The target is a bacterial protein containing a glycosyl hydrolase family 32 N-terminal domain. Its binding site is a surface of β-strands rich in aromatic and aliphatic side chains, bordered by loops and including the strand from Gln131 to Glu138.

Target sequence: MWYSAGEQYEPNAIGYAESSDGISWKKYAENPIFQADPKIEWEKHKAAGCQVFQKDGYFYMFYIGYHDEDYAQIGMARSKDGIRNWERSELNPIIAPDEGFDKSACYKPFTIFWDGKWMLWYNGRNGAPEQIGLAFHEGRDFEF

Starting binder sequence: LKDFYKPYNLLKMLENGEELTPAEIYAALVQLQRMVEEDGGGEISPSARRILDFLEEQIDRMDLSDDVRAMFKARLRRIRNR

Folding the sequences together gives this model.
């Protein structure tokens, strides 16, 4: 299981834990397994919130990159084992704030593949209340 | 390539009369539940309430099995009553 470790690490990072029964969890000794890269402007402040799935021999992760405390965007990374050597997508940020409902932040990604297309659901912020955004990708294969 | 292009605000889709598939309804309910649970203990927002109302209308008129309809309705109630 991959989790946002904001309660345990500052700035927030992403950790890994395993369980055989879904009740008892053992945290990976070398957490965090993914952190913000301070050289990457759009995520330099922290990396948090994630969804991990498997495709074509990779673990893929959608994550939240924060430029600062409030401004968030969604990026993608992948790893062969889901723990080490996470490679960031060259297309990052995948979802970025734009005019309208998500001008201040795009975050809390949830992605599913159904009926020949990918859906990426997210929360958009531009004041209150937050609203729900939806992005599509047609077909099973996407670029990384 | 135009991967994960951001075209849509869910509330605007629903206000424009766009019909969702069962998978889209499930995912919308999941995302909406995540959003309202993180808002704390206050009343759900007017926009969230409108989304719930639109989704319920669509669920009521969709050709769904009784089990799927019941599952969707249970999620609606959980979100409204959290």
């Amino acid at each position: 299981m991959w989790y946002s470790a904001g309660e345990q690490y500052e700035p927030n990072a992403i950790g890994y834990a395993e369980s055989s029964d879904g009740i008892s969890w053992k945290k990976y000794a070398e957490n965090p397994i993914f952190q913000a890269d301070p050289k990457i402007e759009w995520e330099k402040h922290k990396a948090a919130g994630c969804q991990v799935f498997q495709k074509d021999g990779y673990f893929y992760m959608f994550y939240i990159g924060y430029h600062d405390e409030d401004y968030a965007q969604i990026g993608m990374a992948r790893s062969k084992d889901g723990i080490r050597n996470w490679e960031r997508s060259e297309l990052n940020p995948i979802i970025a704030p734009d005019e309208g409902f998500d001008k201040s932040a795009c975050y809390k990604p949830f992605t599913i593949f159904w009926d020949g297309k990918w859906m990426l659901w997210y929360n958009g912020r531009n004041g209150a209340p937050e609203q729900i955004g939806l992005a599509f990708h047609e077909g099973r294969d996407f670029e990384f | 390539l135009k991967d994960f292009y951001k075209p849509y605000n869910l509330l605007k889709m629903l206000e424009n009369g766009e019909e969702l598939t069962p998978a889209e309804i499930y995912a919308a309910l999941v995302q909406l539940q995540r959003m309202v649970e993180e808002d704390g203990g206050g009343e759900i927002s007017p926009s969230a309430r409108r989304i719930l109302d639109f989704l319920e209308e669509q669920i009521d008129r969709m050709d769904l099995s009784d089990d799927v309809r019941a599952m969707f309705k249970a999620r609606l109630r959980r979100i409204r009553n959290r």

The binder is an 82-residue miniprotein that meets this site mainly through its N-terminal loop and first two helices. Every structure and every statement about binding here comes from computational prediction, not measurement. Each design adds substitutions to the working design, the best so far, and is compared with it.

## Design 1: Y8E/A23V/E24Q/L32A

Binder Tyr8 pairs its backbone with target Leu134 and rests on Phe136. In helix 2, Ala23 touches target Trp114, Glu24 meets Met119 and forms a salt bridge with Lys117, and Leu32 contacts Ile132.

The combination is predicted to weaken binding greatly and gives no reliable binding mode. Replacing an aromatic ring with a charge and shortening a leucine may remove needed hydrophobic surface, but the individual effects cannot be separated.

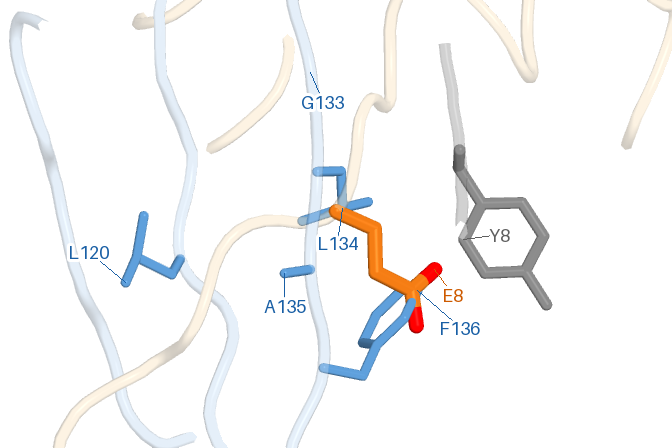
Y8E, overlaid on the earlier pose, near target Leu134 and Phe136, with the old side chain gray, the new one orange and target residues blue. In every panel, a dashed line is a polar contact in that particular model; the text goes by what most predictions agree on, which may be fewer bonds.

## Design 2: E24P

Only binder Glu24, the partner of target Lys117 and Met119, changes here. The variant is predicted to bind more weakly. Pro24 lies against target Trp114 and Met119 but cannot form the salt bridge. The lost charge may matter, as may the constraint that proline places on the helix backbone.

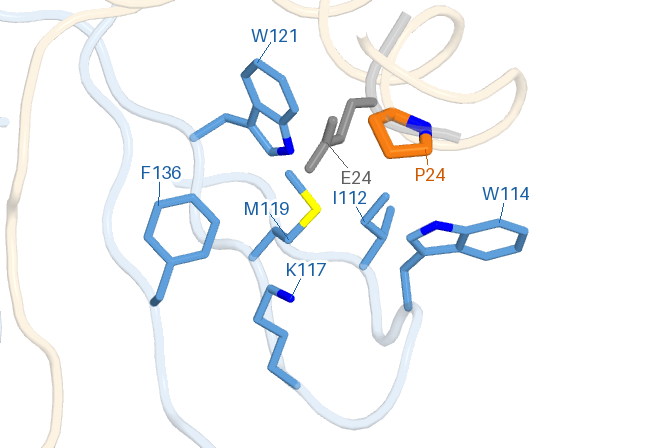
E24P near target Trp114, Lys117 and Met119.

## Design 3: Y5R/L11I/E24S/A27N

Binder Tyr5 grazes target Ala135 and Phe136, and Leu11 grazes Gln131. Glu24 pairs with target Lys117, while Ala27 sits against Trp121.

Much weaker binding is predicted, and the binder cannot be placed with confidence. Asparagine may be too bulky beside the tryptophan, although any of the substitutions could contribute.

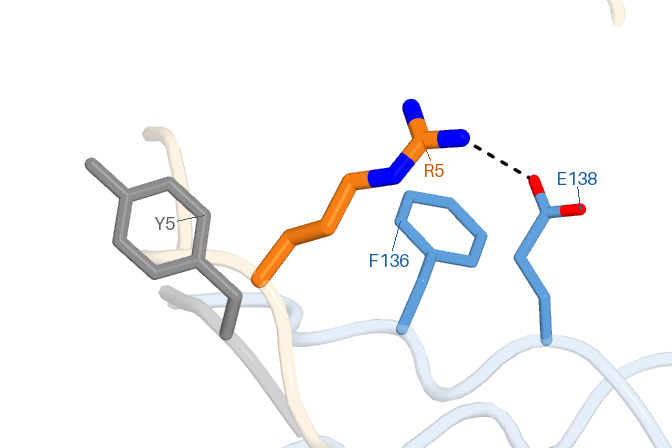
Y5R near target Phe136 and Glu138.

## Design 4: D3H/K6H/L11H/A28V

Binder Asp3 hydrogen-bonds to target His137, and Lys6 lies along Ile95 and Tyr122 while forming a salt bridge with Asp102. Leu11 has slight contact with target Gln131, and Ala28 faces Trp121.

This set is predicted to weaken binding severely, leaving no dependable model of the complex. Lost polar interactions in the loop and a β-branched valine crowding the tryptophan are possible causes. The starting sequence remains the working design.

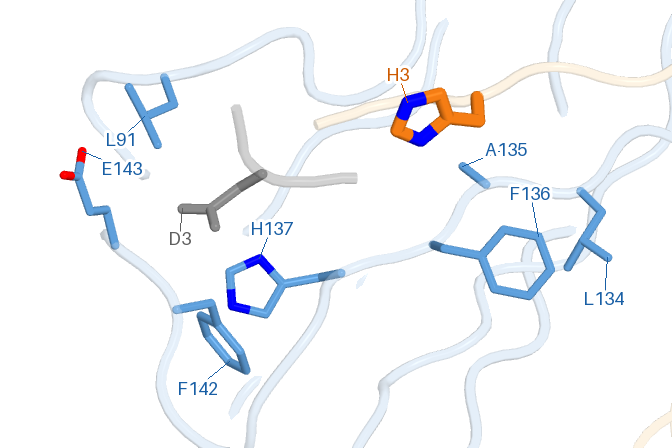
D3H, overlaid on the earlier pose, near target His137 and Glu143.

## Design 5: A27G

The methyl group of binder Ala27, in helix 2, rests on target Trp121. Removing it is predicted to strengthen binding, and A27G enters the working design.

Gly27 makes only light contact with target Phe110, Ile112 and Trp121. In the binder's loop, Tyr5 gains contact with target Phe136 and Asp3 with Leu91 and the His137 backbone, while Leu1 loses its packing on Glu143. Glycine usually destabilizes a helix, but here it may let the helix settle more comfortably against bulky target residues. The salt bridge from binder Glu24 to target Lys117 disappears, suggesting that it is not indispensable.

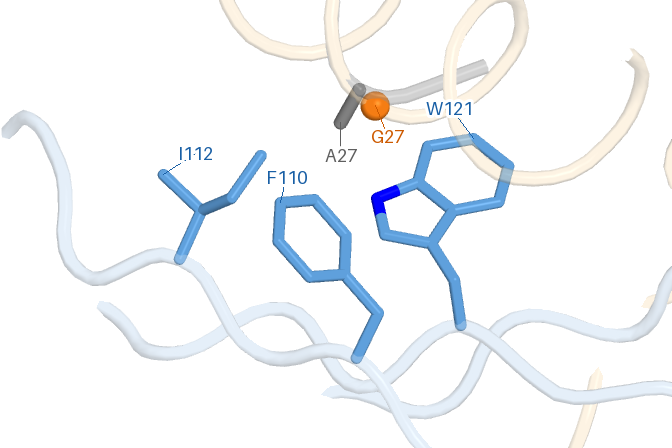
A27G near target Phe110, Ile112 and Trp121.

## Design 6: P7L

Binder Pro7 lies against target Tyr122. With leucine in its place, the binder is predicted to bind far more weakly.

Leu7 pairs its backbone with target Leu134 and touches Phe136, the partners of binder Tyr8 in the starting design. Farther away, binder Met35 loses contact with target Asn123, and Ser45 with Pro129. Proline's rigid ring probably helps hold the loop in register, so replacing it could disturb the wider interface.

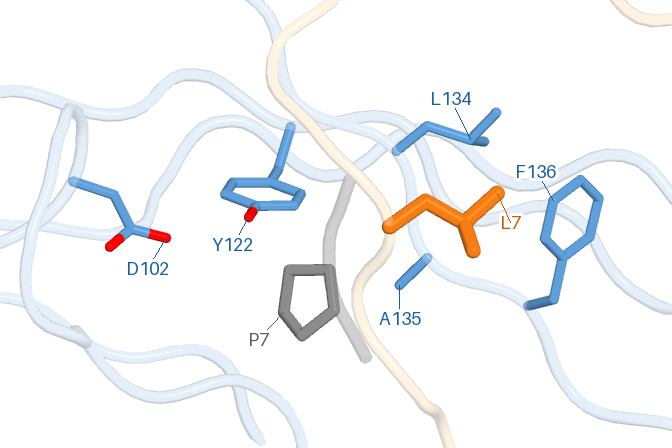
P7L near target Tyr122, Leu134 and Phe136.

## Design 7: A28S

Binder Ala28 makes a nonpolar contact with target Trp121. The serine variant is predicted to bind more tightly and becomes the working design.

Ser28 hydrogen-bonds to target Trp121. A hydroxyl adds little bulk and can partner the indole NH, which plausibly explains the gain. The Glu24 salt bridge to target Lys117 also returns, and binder Met13 and Ala23 reach target Phe136 and Met119, respectively, although Leu10 loses contact with Trp121.

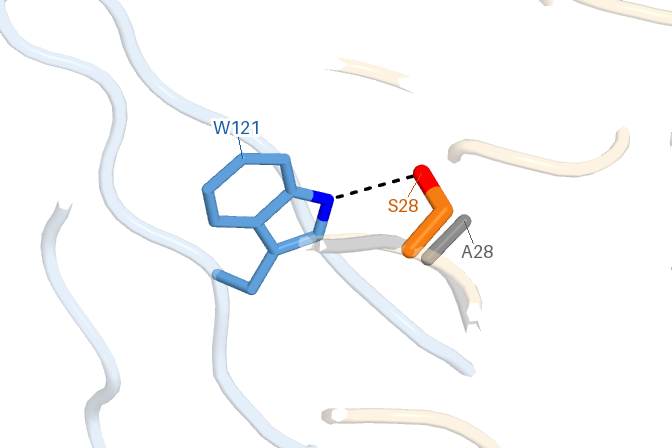
A28S beside target Trp121.

## Design 8: D3G/M13F/V30L/M35N

Binder Asp3 hydrogen-bonds with target His137 and Glu143, and Met13 covers Leu134 and Phe136. In helix 2, Val30 touches target Phe110, and Met35 spans Asn123, Glu130 and Ile132.

Together the substitutions are predicted to weaken binding. Gly3 keeps only the backbone bond to target His137, Phe13 has no persistent contact, and Leu30 still meets Phe110. Asn35 hydrogen-bonds to target Asn123 but gives up the broader reach of methionine. Reduced packing may outweigh the new polar contacts.

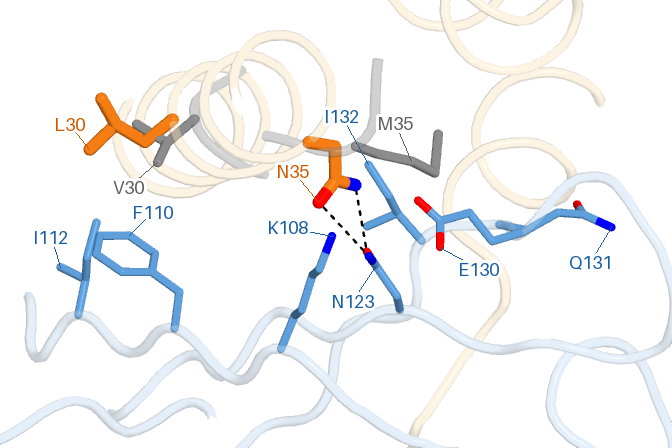
M35N and V30L near target Phe110, Asn123, Glu130 and Ile132.

## Design 9: A23E

Binder Ala23 contacts target Trp114 and Met119. Glutamate leaves predicted binding essentially unchanged and is not adopted at this step. Glu23 touches the same residues, suggesting that this position has room for a longer, charged side chain.

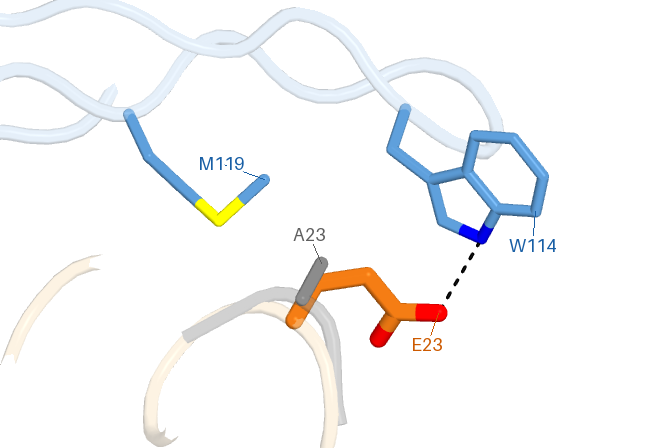
A23E near target Trp114 and Met119.

## Design 10: M71E

Binder Met71, in helix 4, has no lasting contact with the target. The substitution has little effect on predicted binding and is not kept. Glu71 also stays clear of the target, which probably explains the indifference.

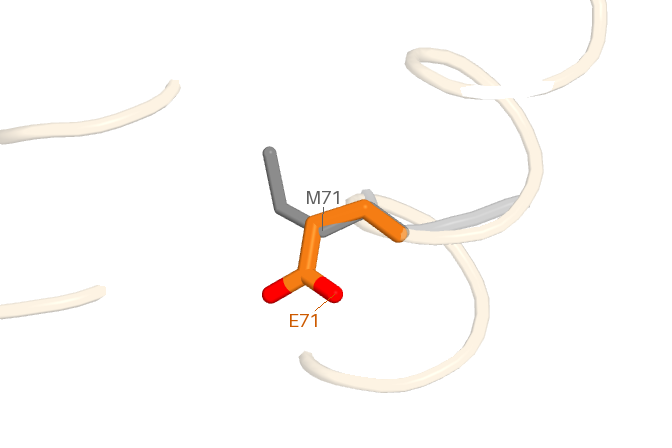
M71E, with no target residue close enough to be drawn.

## Design 11: E38A

Binder Glu38 lies against target Lys108 and forms a salt bridge with it. The alanine variant is predicted to bind about as well, and the working design stays the same. Ala38 only brushes the lysine. A salt bridge at the rim of an interface competes with water, so this one may contribute little.

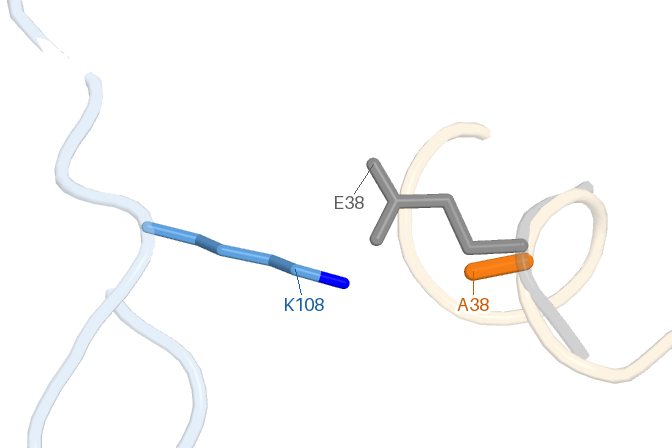
E38A beside target Lys108.

## Design 12: K2G/Y5F/K6D/Q31L

In the working design, binder Lys2 has no stable partner, Tyr5 pairs its backbone with target Phe136, and Lys6 forms a salt bridge with Asp98. Gln31 contacts target Trp121, Tyr122 and Ile132 and hydrogen-bonds to Asn123 and the Lys108 backbone.

Binding is predicted to weaken. Gly2 grazes target Ile94, Phe5 enters the pocket around Phe62, Trp118 and Leu120 that binder Phe4 had filled, and Asp6 takes over the backbone pairing with Phe136. The loop thus appears to slip by one residue. Leu31 keeps contact with target Trp121 and Ile132 but cannot make glutamine's hydrogen bonds. Either the slip or the lost bonds could be responsible.

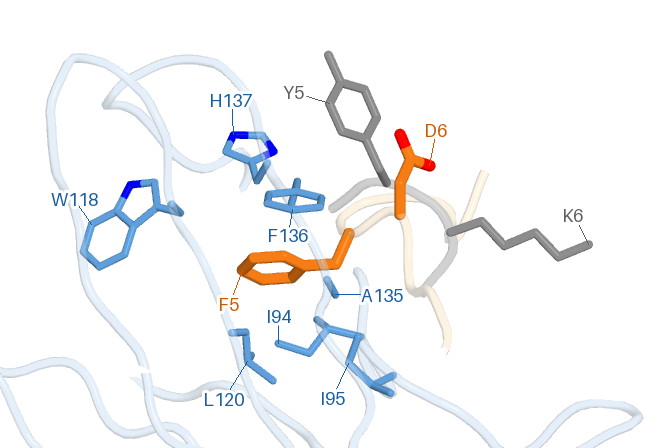
Y5F and K6D near target Trp118, Leu120, Phe136 and His137.

## Design 13: K2N

Binder Lys2 makes no sustained contact with the target. Predicted binding is about the same with asparagine, which is not carried forward. Asn2 merely skims target Leu91 and Ile94, consistent with a peripheral position.

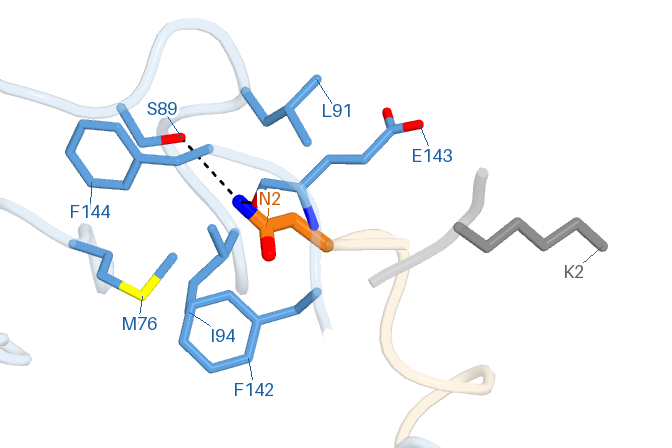
K2N, with the old binder overlaid on the new pose, near target Leu91 and Ile94.

## Design 14: D3E/L10F/L11Y/R34I

Binder Asp3 hydrogen-bonds with target His137 and Glu143. Leu10 rests on target Ile132 and pairs with its backbone, Leu11 grazes Gln131, and Arg34 hydrogen-bonds to the Pro109 backbone.

The variant is predicted to bind much more weakly. Phe10 preserves the leucine's contacts, Tyr11 lies against target Gln131, and Ile34 touches Lys108. However, the hydrogen bonds from positions 3 and 34 are gone, and binder Tyr8 loses both its pairing with target Leu134 and its contact with Phe136. The loop seems to lift from the strand, though no single substitution can be blamed.

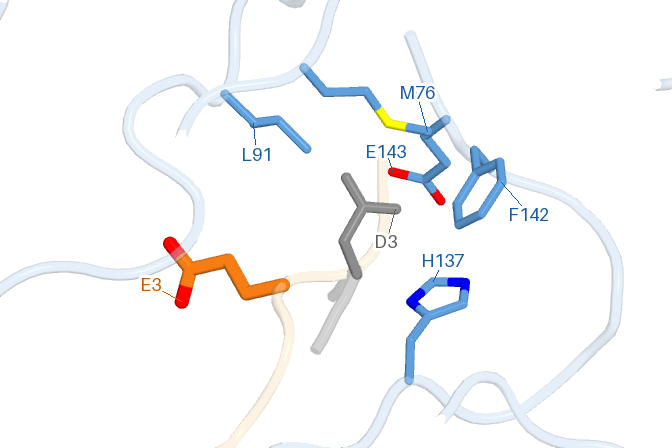
D3E near target His137 and Glu143.

## Design 15: L1S/F4W/Y5L/A23E

Binder Leu1 makes a backbone hydrogen bond to target Glu143, and Phe4 fills the pocket lined by Phe62, Trp118, Leu120 and Ala135 to His137. Tyr5 pairs its backbone with target Phe136, while Ala23 touches Trp114 and Met119.

These substitutions are predicted to strengthen binding, and all four join the working design. Trp4 retains the pocket contacts and also reaches target Ile94 and Phe142. Leu5 keeps the backbone pairing and adds side-chain contact with target Phe136, Glu23 hydrogen-bonds to Trp114, and Ser1 only grazes Leu91. Fuller occupation of the pocket is a plausible explanation, especially as A23E alone was neutral, but F4W is never tested separately.

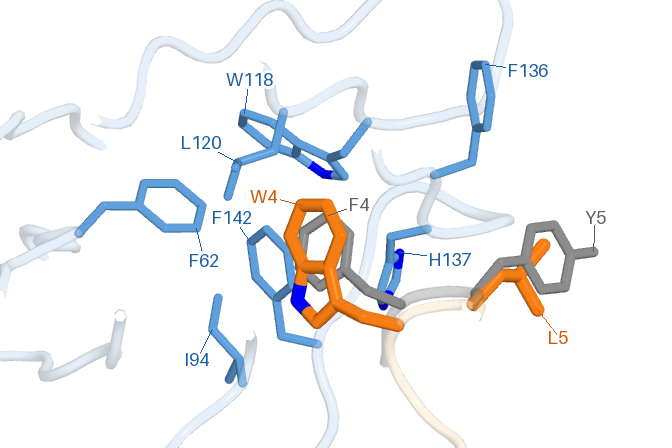
F4W and Y5L near target Phe62, Ile94, Trp118, Phe136 and Phe142.

## Design 16: M13I

Binder Met13, in helix 1, rests on target Leu134. Isoleucine makes no appreciable difference to predicted binding and is not retained. Ile13 has only slight contact with target Leu134, and binder Leu5 loses its packing on Phe136, so these contacts may be of modest value.

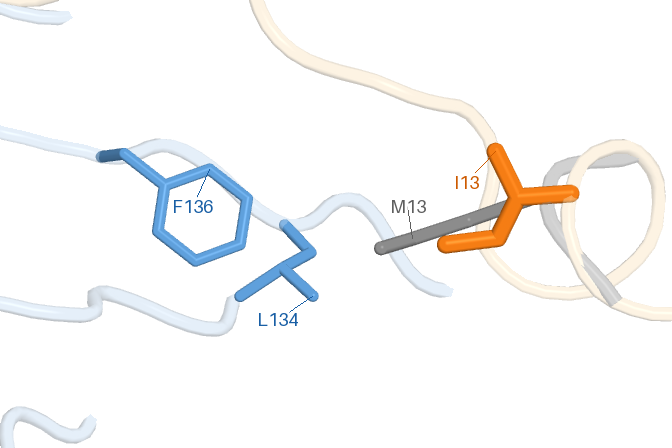
M13I near target Leu134 and Phe136.

## The final design and the target's preferences

Design 15 is the best overall. It carries L1S/F4W/Y5L/A23E/A27G/A28S and is predicted to bind far more tightly than the starting design, with a confidently modelled interface.

Final binder sequence: SKDWLKPYNLLKMLENGEELTPEEIYGSLVQLQRMVEEDGGGEISPSARRILDFLEEQIDRMDLSDDVRAMFKARLRRIRNR

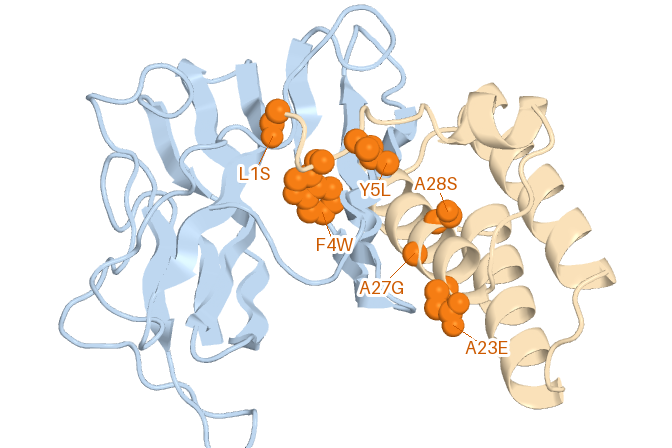
The final complex, with the target pale blue, the binder pale orange and side chains that differ from the start shown as orange spheres.

The predictions favor a binder that runs along the target's strand, with the backbone of positions 5, 8 and 10 pairing with target Phe136, Leu134 and Ile132, respectively. Proline at position 7 appears to support this arrangement, and a large aromatic residue at position 4 fills the pocket around target Phe62, Trp118 and Leu120.

In helix 2, the predictions favor very small residues facing target Trp121: glycine at position 27 and a hydrogen-bonding serine at 28. The best design also keeps Gln31 for its hydrogen bonds and Leu32 and Met35 to cover target Ile132, although these were changed only in combinations. Binder positions 2, 13, 23, 38 and 71 each tolerate the single substitution tried. The models argue against proline at position 24, leucine at position 7, and combinations that shift the loop or strip helix 2 of its hydrogen bonds and hydrophobic packing.